Mutating a nanobody against a bacterial OmpA family protein

The target, an OmpA family protein: MNSEKLANGSSQIIIDLLDYLTNNPKIKIEIHGNICCNPNTNDVKLSYRRAKYIFDYLIKNGIATSRLGYHGYGSANPIYKIPEKSYQEELANRRVEILIIEK

The starting nanobody, numbered sequentially like the target: EVQLQASGGGFVQPGGSLRLSCAASGYTSSTISMGWFRQAPGKEREFVSAIGSRRRPGTYYADSVKGRFTISRDNSKNTVYLQMNSLRAEDTATYYCAPWFGSSDDTIFVRAAYWGQGTQVTVSS

Modelled complex:
Amino acid sequence: MNSEKLANGSSQIIIDLLDYLTNNPKIKIEIHGNICCNPNTNDVKLSYRRAKYIFDYLIKNGIATSRLGYHGYGSANPIYKIPEKSYQEELANRRVEILIIEK
Amino acid sequence: EVQLQASGGGFVQPGGSLRLSCAASGYTSSTISMGWFRQAPGKEREFVSAIGSRRRPGTYYADSVKGRFTISRDNSKNTVYLQMNSLRAEDTATYYCAPWFGSSDDTIFVRAAYWGQGTQVTVSS
Repeated sequence: MNSEKLANGSSQIIIDLLDYLTNNPKIKIEIHGNICCNPNTNDVKLSYRRAKYIFDYLIKNGIATSRLGYHGYGSANPIYKIPEKSYQEELANRRVEILIIEK
Repeated sequence: EVQLQASGGGFVQPGGSLRLSCAASGYTSSTISMGWFRQAPGKEREFVSAIGSRRRPGTYYADSVKGRFTISRDNSKNTVYLQMNSLRAEDTATYYCAPWFGSSDDTIFVRAAYWGQGTQVTVSS
């Protein structure tokens, strides 16, 4: 399993998000990084790296930092109980959630 | 401010029709993908339908509504519509509209933090 391969598949969503934020300058977001597969370890550094990648991309492309939050949750917020029972459950837990703050 | 307001719900008999509206203010709706979601009491909110942006066009439907529901957009009114035909009891729910960014892989999910009031659809004989 290659995390960069998964990130490559997600780049179009990030490009669409950039376009959305650019065209709606009052919108803020929070970027929440999560990992799978380690029920008793909260590796905040890995989950921060996933969220930080998106954060840095948006900053590089002109989105003001005041509009962006990011956090790493490690494995603390799983969608499916750990240990996961399938590859699909692992993917679901290894996710970035982006919350659009409409205000 | 950017606001999305769902409306057009009501009471209807099985087999009937309703048209929901999602009016957007504070942005141009053609630049964003929009989705309809519904939540029945005691159930989790579920995806119903979505319409893509100008950059990523397309319409999408949950299997449970394909062939019965049609999503459309009127850019002159900054509004997305959901035409619901052949309504069934299981379509009873509060319907919400929100930005939708599709899932081209299973690792990035974009959702609204706040969903607003929604509009109630009740299908009953």

All structures here are computer models, and the binding outcomes are predicted from them rather than measured.

What happens when the starting nanobody, the first template, receives Phe101 to Ile, Thr107 to Ser and Arg111 to Ser in CDR3? Phe101 rests against target Asp16, Leu17, Tyr20 and Ile100. Thr107 makes backbone hydrogen bonds with target Val96, and Arg111 with Ile98 and Ile100 while touching Leu99.

Prediction: The modelled interaction gets much weaker, with no reliable pose. Shrinking Phe101 and Arg111 may remove important packing, but the mutations cannot be judged separately.

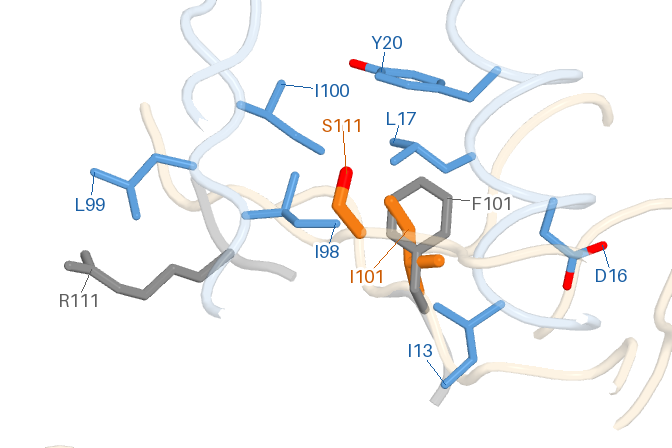
Phe101 to Ile and Arg111 to Ser, overlaid on the template's pose near target Tyr20 and Leu99, with old side chains gray, new ones orange and target residues blue. In every panel, a dashed line is a polar contact in that particular model; the description keeps to bonds found in a majority of the models.

How does a mutant with Thr107 to Ile and Ile108 to Arg fare? Thr107 pairs with the backbone of target Val96, and Ile108 lies against helix residues Ile13 and Ile14.

Prediction: Computed binding goes down. The pose shifts, with Ile107 taking over the contacts to target Ile13 and Ile14. Arg108 lands near target Arg95, where like charges probably repel.

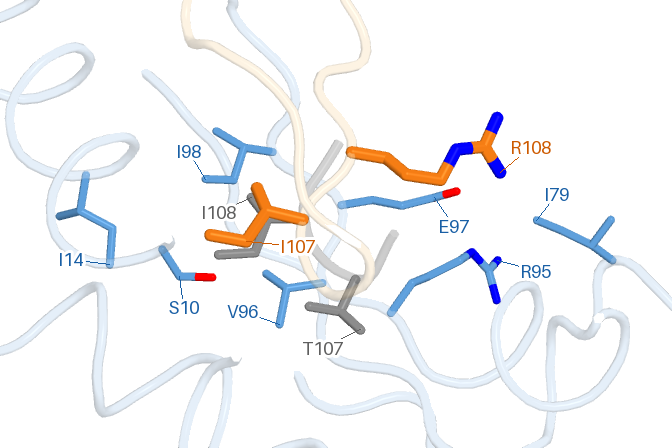
Thr107 to Ile and Ile108 to Arg, with target Ile14, Ile79 and Arg95.

What about Thr107 to Ser with Phe109 to Ile? Both old residues hydrogen-bond to the target strand's backbone, Thr107 at Val96 and Phe109 at Val96 and Ile98. Phe109 also touches target Arg95.

Prediction: This mutant scores above the template and replaces it. All those contacts persist, and framework Val2 reaches target Lys26. Ile generally favors an extended strand, which may help the pairing, though either mutation could be responsible.

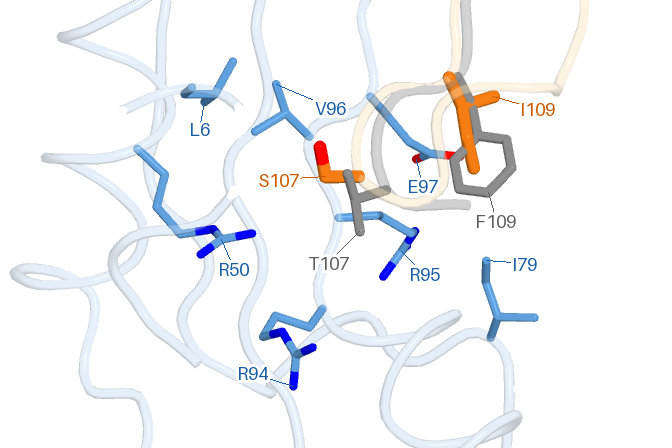
Thr107 to Ser and Phe109 to Ile, with target Arg95, Val96 and Glu97.

What follows from Ser104 to Thr and Arg111 to Ser? Ser104 has no steady partner. Arg111, besides its backbone bonds and packing, forms a salt bridge with target Glu97 in this template.

Prediction: Computed binding drops sharply, and the model cannot place the nanobody with confidence. Arg111 is the likelier cause, since Ser can neither supply its charge nor reach as far across target Leu99.

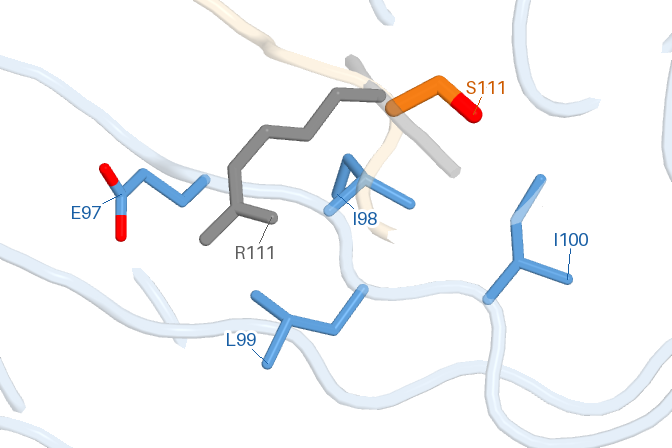
Arg111 to Ser, with target Glu97 and Leu99.

How do Val110 to Ser and Ala112 to Ile compare with the template? Val110 sits against target Ile98 and Ile100, while Ala112 only grazes Ile100 and Glu102.

Prediction: The mutant is far inferior by the score and lacks a dependable pose. A polar hydroxyl probably suits the two target isoleucines poorly, and Ile112 may add crowding.

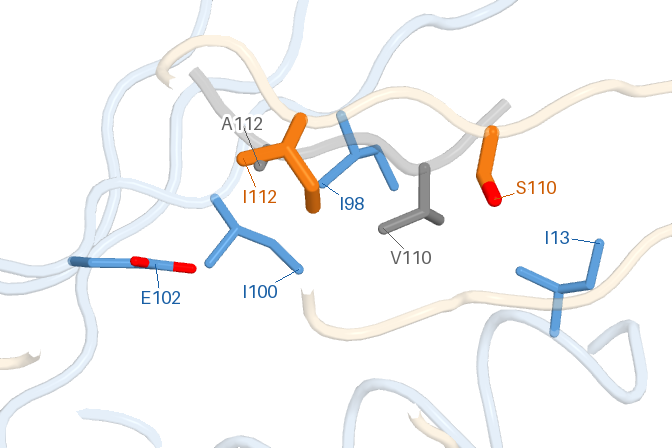
Val110 to Ser and Ala112 to Ile, overlaid on the template's pose near target Ile98, Ile100 and Glu102.

What if Val110 to Ala comes with Thr31 to Ser in CDR1? Val110 covers target Ile98 and Ile100, and Thr31 touches target Asn23.

Prediction: The modelled interaction gets much weaker. Ala110 keeps target Ile98 but loses Ile100, and Ser31 only brushes the helix. Both mutations trim packing, and this result suggests that position 110 needs size as well as nonpolar character.

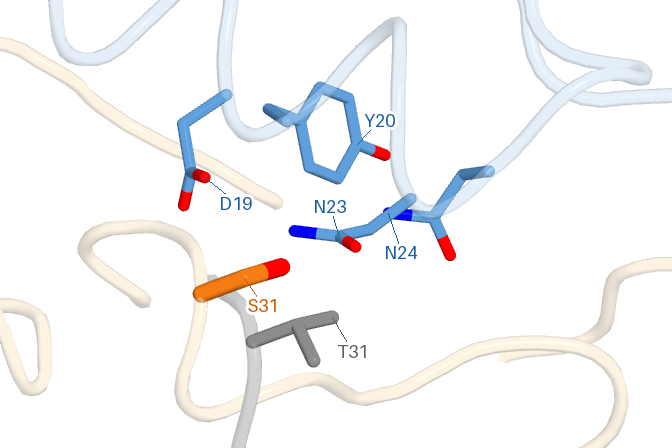
Thr31 to Ser, with target Asp19, Tyr20, Asn23 and Asn24.

What do Phe101 to Leu and Ser107 to Trp do? Phe101 spans target Asp16, Leu17, Tyr20 and Ile100, and Ser107 bonds to the backbone of Val96.

Prediction: The mutant scores below the template. Trp107 keeps the backbone bond and adds packing with target Leu6 and Val96. Leu101 meets only target Ile13 and Leu17, so the lost aromatic coverage may outweigh that addition.

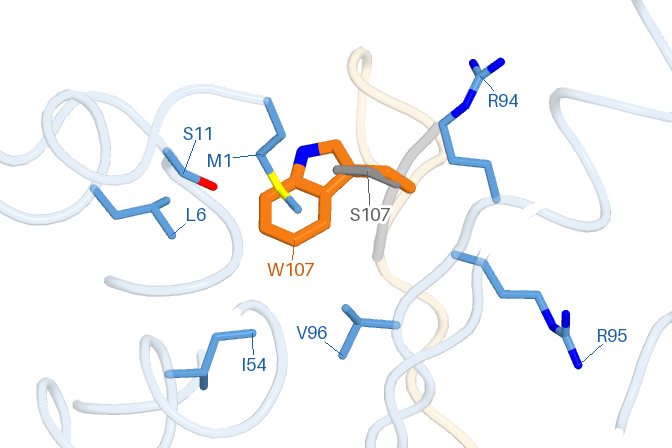
Ser107 to Trp, with target Leu6 and Val96.

And Phe101 to Leu with Ser104 to Tyr? Phe101 bridges the target's helix and strand, whereas Ser104 makes no lasting contact.

Prediction: Computed binding goes down. Tyr104 finds target Ile13, and Asp105 and Ser107 gain hydrogen bonds to target Ser10, but Leu101 retains only Leu17. The mutation shared with the previous mutant points to the missing Phe ring.

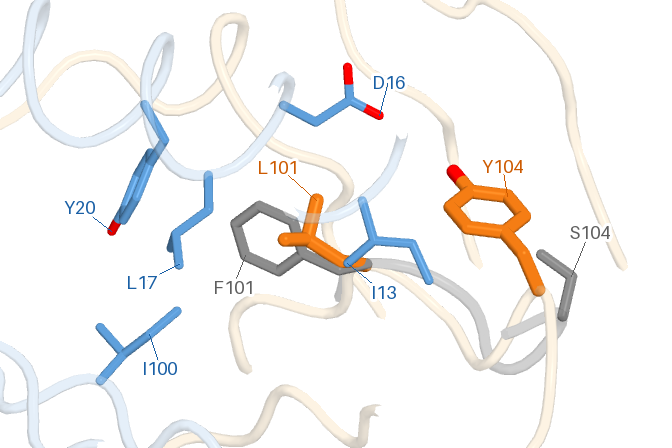
Phe101 to Leu and Ser104 to Tyr, with target Ile13, Leu17 and Tyr20.

What comes of Phe101 to Tyr, Asp106 to Gln and Tyr114 to Val? Phe101 sits by target Leu17, Tyr20 and Ile100, Asp106 touches Leu91, and Tyr114 skims Ile101.

Prediction: This mutant scores far below the template, with no trustworthy pose. Tyr101 keeps a ring, but its hydroxyl may fit this largely nonpolar site badly. The other mutations could also contribute.

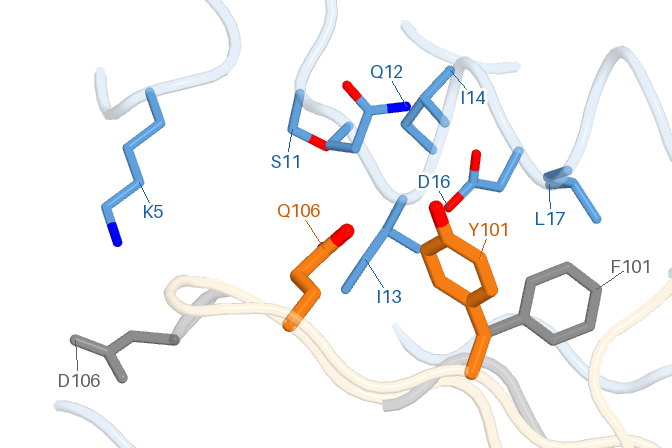
Phe101 to Tyr and Asp106 to Gln, overlaid on the template's pose near target Lys5, Asp16 and Leu17.

Where do Gly102 to His and Arg111 to Asn lead? Gly102 lightly contacts target Ile13. Arg111 pairs with the target strand, touching Leu99 and forming a salt bridge with Glu97.

Prediction: The modelled interaction gets far weaker, and the pose is uncertain. Asn, like Ser, lacks the reach and charge of Arg, which plausibly matters. His102 might also crowd the target helix.

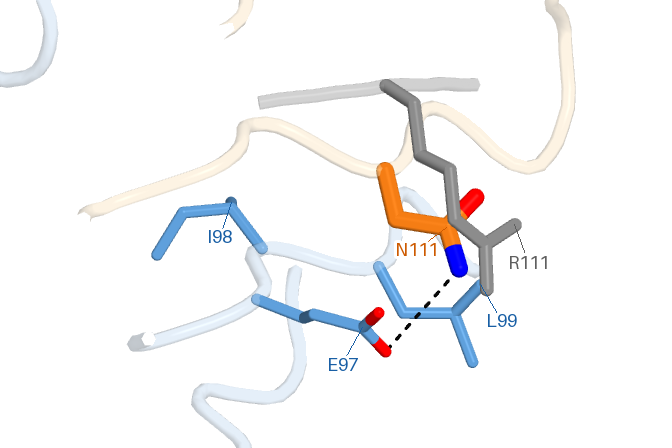
Arg111 to Asn, with target Glu97, Ile98 and Leu99.

What is the effect of Tyr27 to Thr in CDR1 and Asp105 to Glu? Tyr27 leans on target Asn24, and Asp105 has no regular partner.

Prediction: The mutant is inferior by the score. Thr27 hydrogen-bonds to target Asn24, Glu105 stays unengaged, and Arg56 in CDR2 loses packing with target Asp16. A small polar side chain may not make up for the ring's surface.

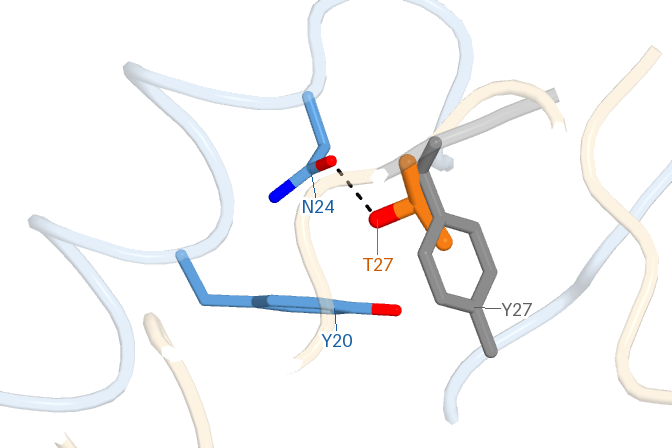
Tyr27 to Thr, with target Tyr20 and Asn24.

How about Asp106 to Glu and Ala112 to Val? Asp106 contacts target Leu91, while Ala112 sits at the fringe of Ile100 and Glu102.

Prediction: Computed binding is about unchanged, and the template stays. Glu106 loses target Leu91, Val112 makes only glancing contact, and Val110 and Arg111 give up some packing. Both mutated positions seem to have some latitude.

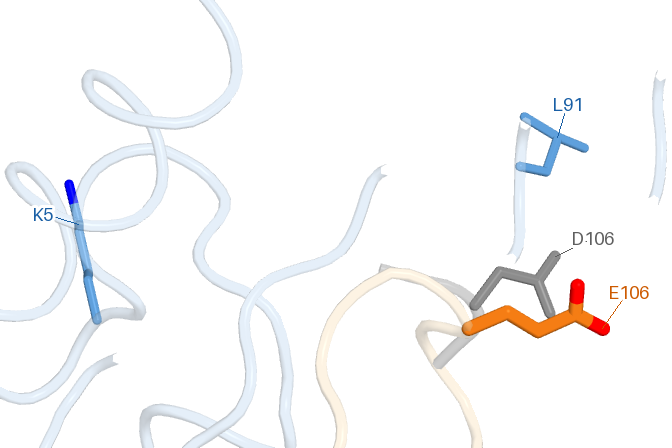
Asp106 to Glu, with target Lys5 and Leu91.

What results from Ser29 to Phe in CDR1 and Ala112 to Pro? Ser29 has no steady target contact, and Ala112 just brushes target Ile100 and Glu102.

Prediction: The modelled interaction gets stronger, and this mutant becomes the template. Neither new side chain makes substantial contact, but Thr28 gains hydrogen bonds to target Asn23 and Asn24, and Ser107 to Ser10. The effect may be indirect, perhaps through Pro stiffening CDR3 or Phe reshaping CDR1.

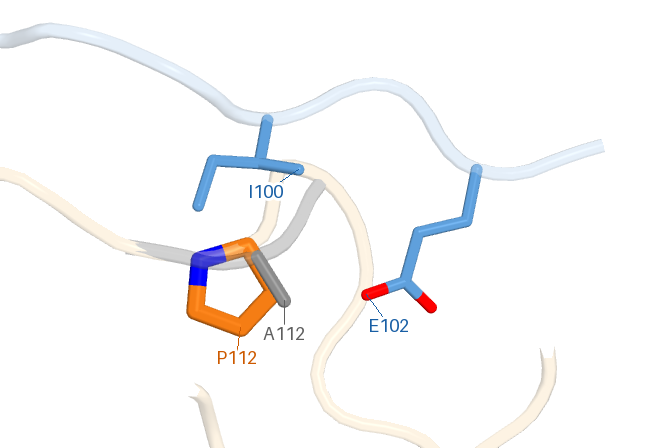
Ala112 to Pro, with target Ile100 and Glu102.

What do Ser107 to Asp and Val110 to Ile bring? Ser107 hydrogen-bonds to target Ser10 and the Val96 backbone, and Val110 contacts Ile98 and Ile100.

Prediction: The mutant scores level with the template, which is kept. Asp107 trades the Ser10 bond for a salt bridge with target Arg50, and Ile110 extends its packing to target Ile13 and Leu17. The contacts do not explain why no gain follows.

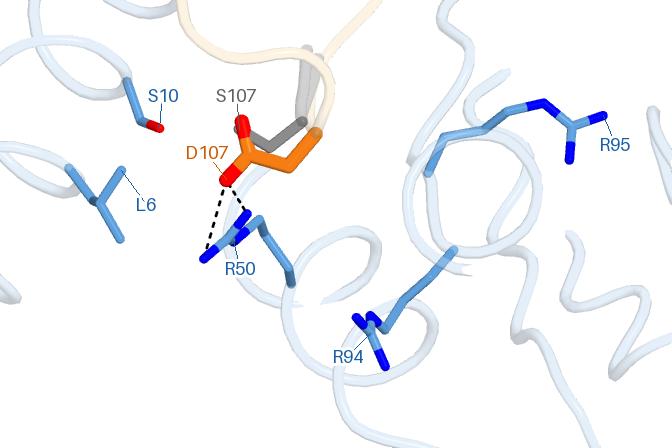
Ser107 to Asp, with target Ser10 and Arg50.

What happens with Tyr27 to Phe and Ile108 to Gly? In this template, Tyr27 lies against target Tyr20, and Ile108 against Ser10 and Ile14.

Prediction: Computed binding goes down steeply, and no convincing pose emerges. Gly108 is the likelier cause, since it removes a hydrophobic side chain and loosens the backbone, whereas Phe27 loses only a hydroxyl.

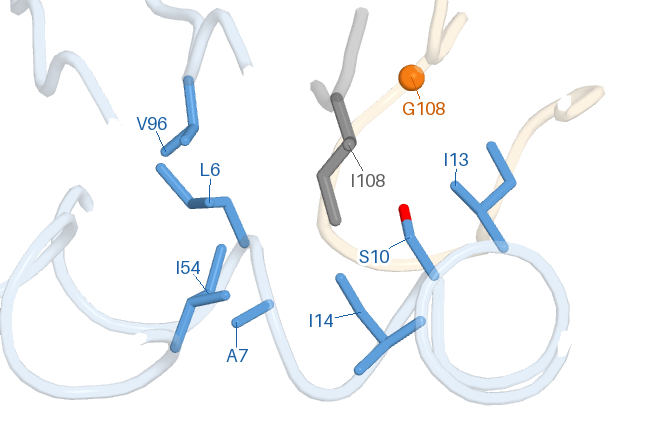
Ile108 to Gly, overlaid on the template's pose near target Ser10, Ile13 and Ile14.

How does a mutant with Thr28 to Asn, Asp105 to Gly and Asp106 to Gln compare? Thr28 hydrogen-bonds to target Asn23 and Asn24. Asp105 grazes target Ser10, and Asp106 grazes Leu91, Arg94 and Arg95.

Prediction: It is superior by the score and becomes the template. Asn28 keeps only its backbone bond to target Asn24, Gly105 has no steady partner, and Gln106 remains peripheral. The contacts do not explain the gain, though shedding two neighboring negative charges might relax the loop.

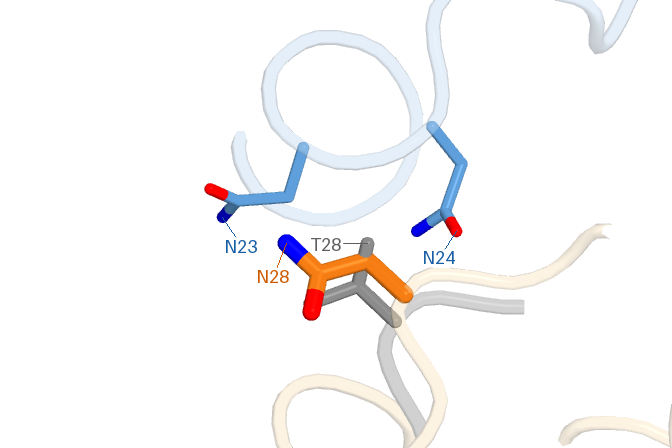
Thr28 to Asn, with target Asn23 and Asn24.

This mutant is the best overall, with a confidently modelled interface and predicted binding far above the start. It carries Thr28 to Asn, Ser29 to Phe, Asp105 to Gly, Asp106 to Gln, Thr107 to Ser, Phe109 to Ile and Ala112 to Pro.

Final sequence: EVQLQASGGGFVQPGGSLRLSCAASGYNFSTISMGWFRQAPGKEREFVSAIGSRRRPGTYYADSVKGRFTISRDNSKNTVYLQMNSLRAEDTATYYCAPWFGSSGQSIIVRPAYWGQGTQVTVSS

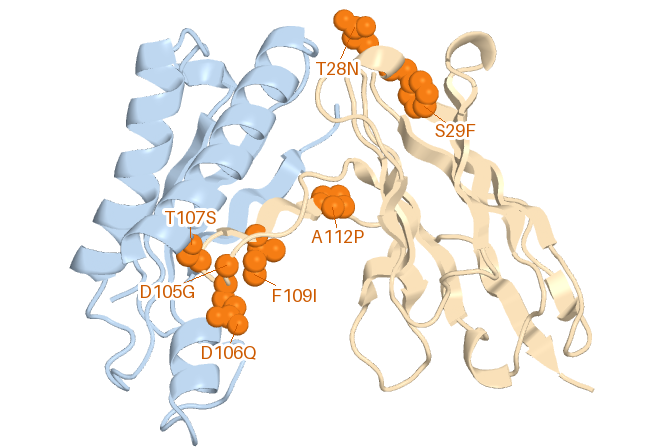
The final complex, with the target pale blue, the nanobody pale orange and side chains that differ from the start as orange spheres.

The predictions favor a CDR3 that pairs backbone to backbone with target Val96, Ile98 and Ile100, through nanobody positions 107, 109, 111 and 113. Around that strand, they favor Phe101 against target Leu17, Tyr20 and Ile100, hydrophobic Ile108 against Ile13 and Ile14, and Val or Ile at 110 over Ile98 and Ile100. Long, positive Arg111 suits target Glu97 and Leu99. Along the target helix, the best model places aromatic Tyr27 on Tyr20, with Arg55 and Arg56 matching acidic Asp19 and Asp16.

Mutations were always combined, so single-position lessons remain inferences. The predictions favor varying the lightly engaged positions and making modest changes at 107 and 109. They argue against replacing Phe101, shortening Arg111, shrinking Val110, or putting Gly or a positive charge at 108.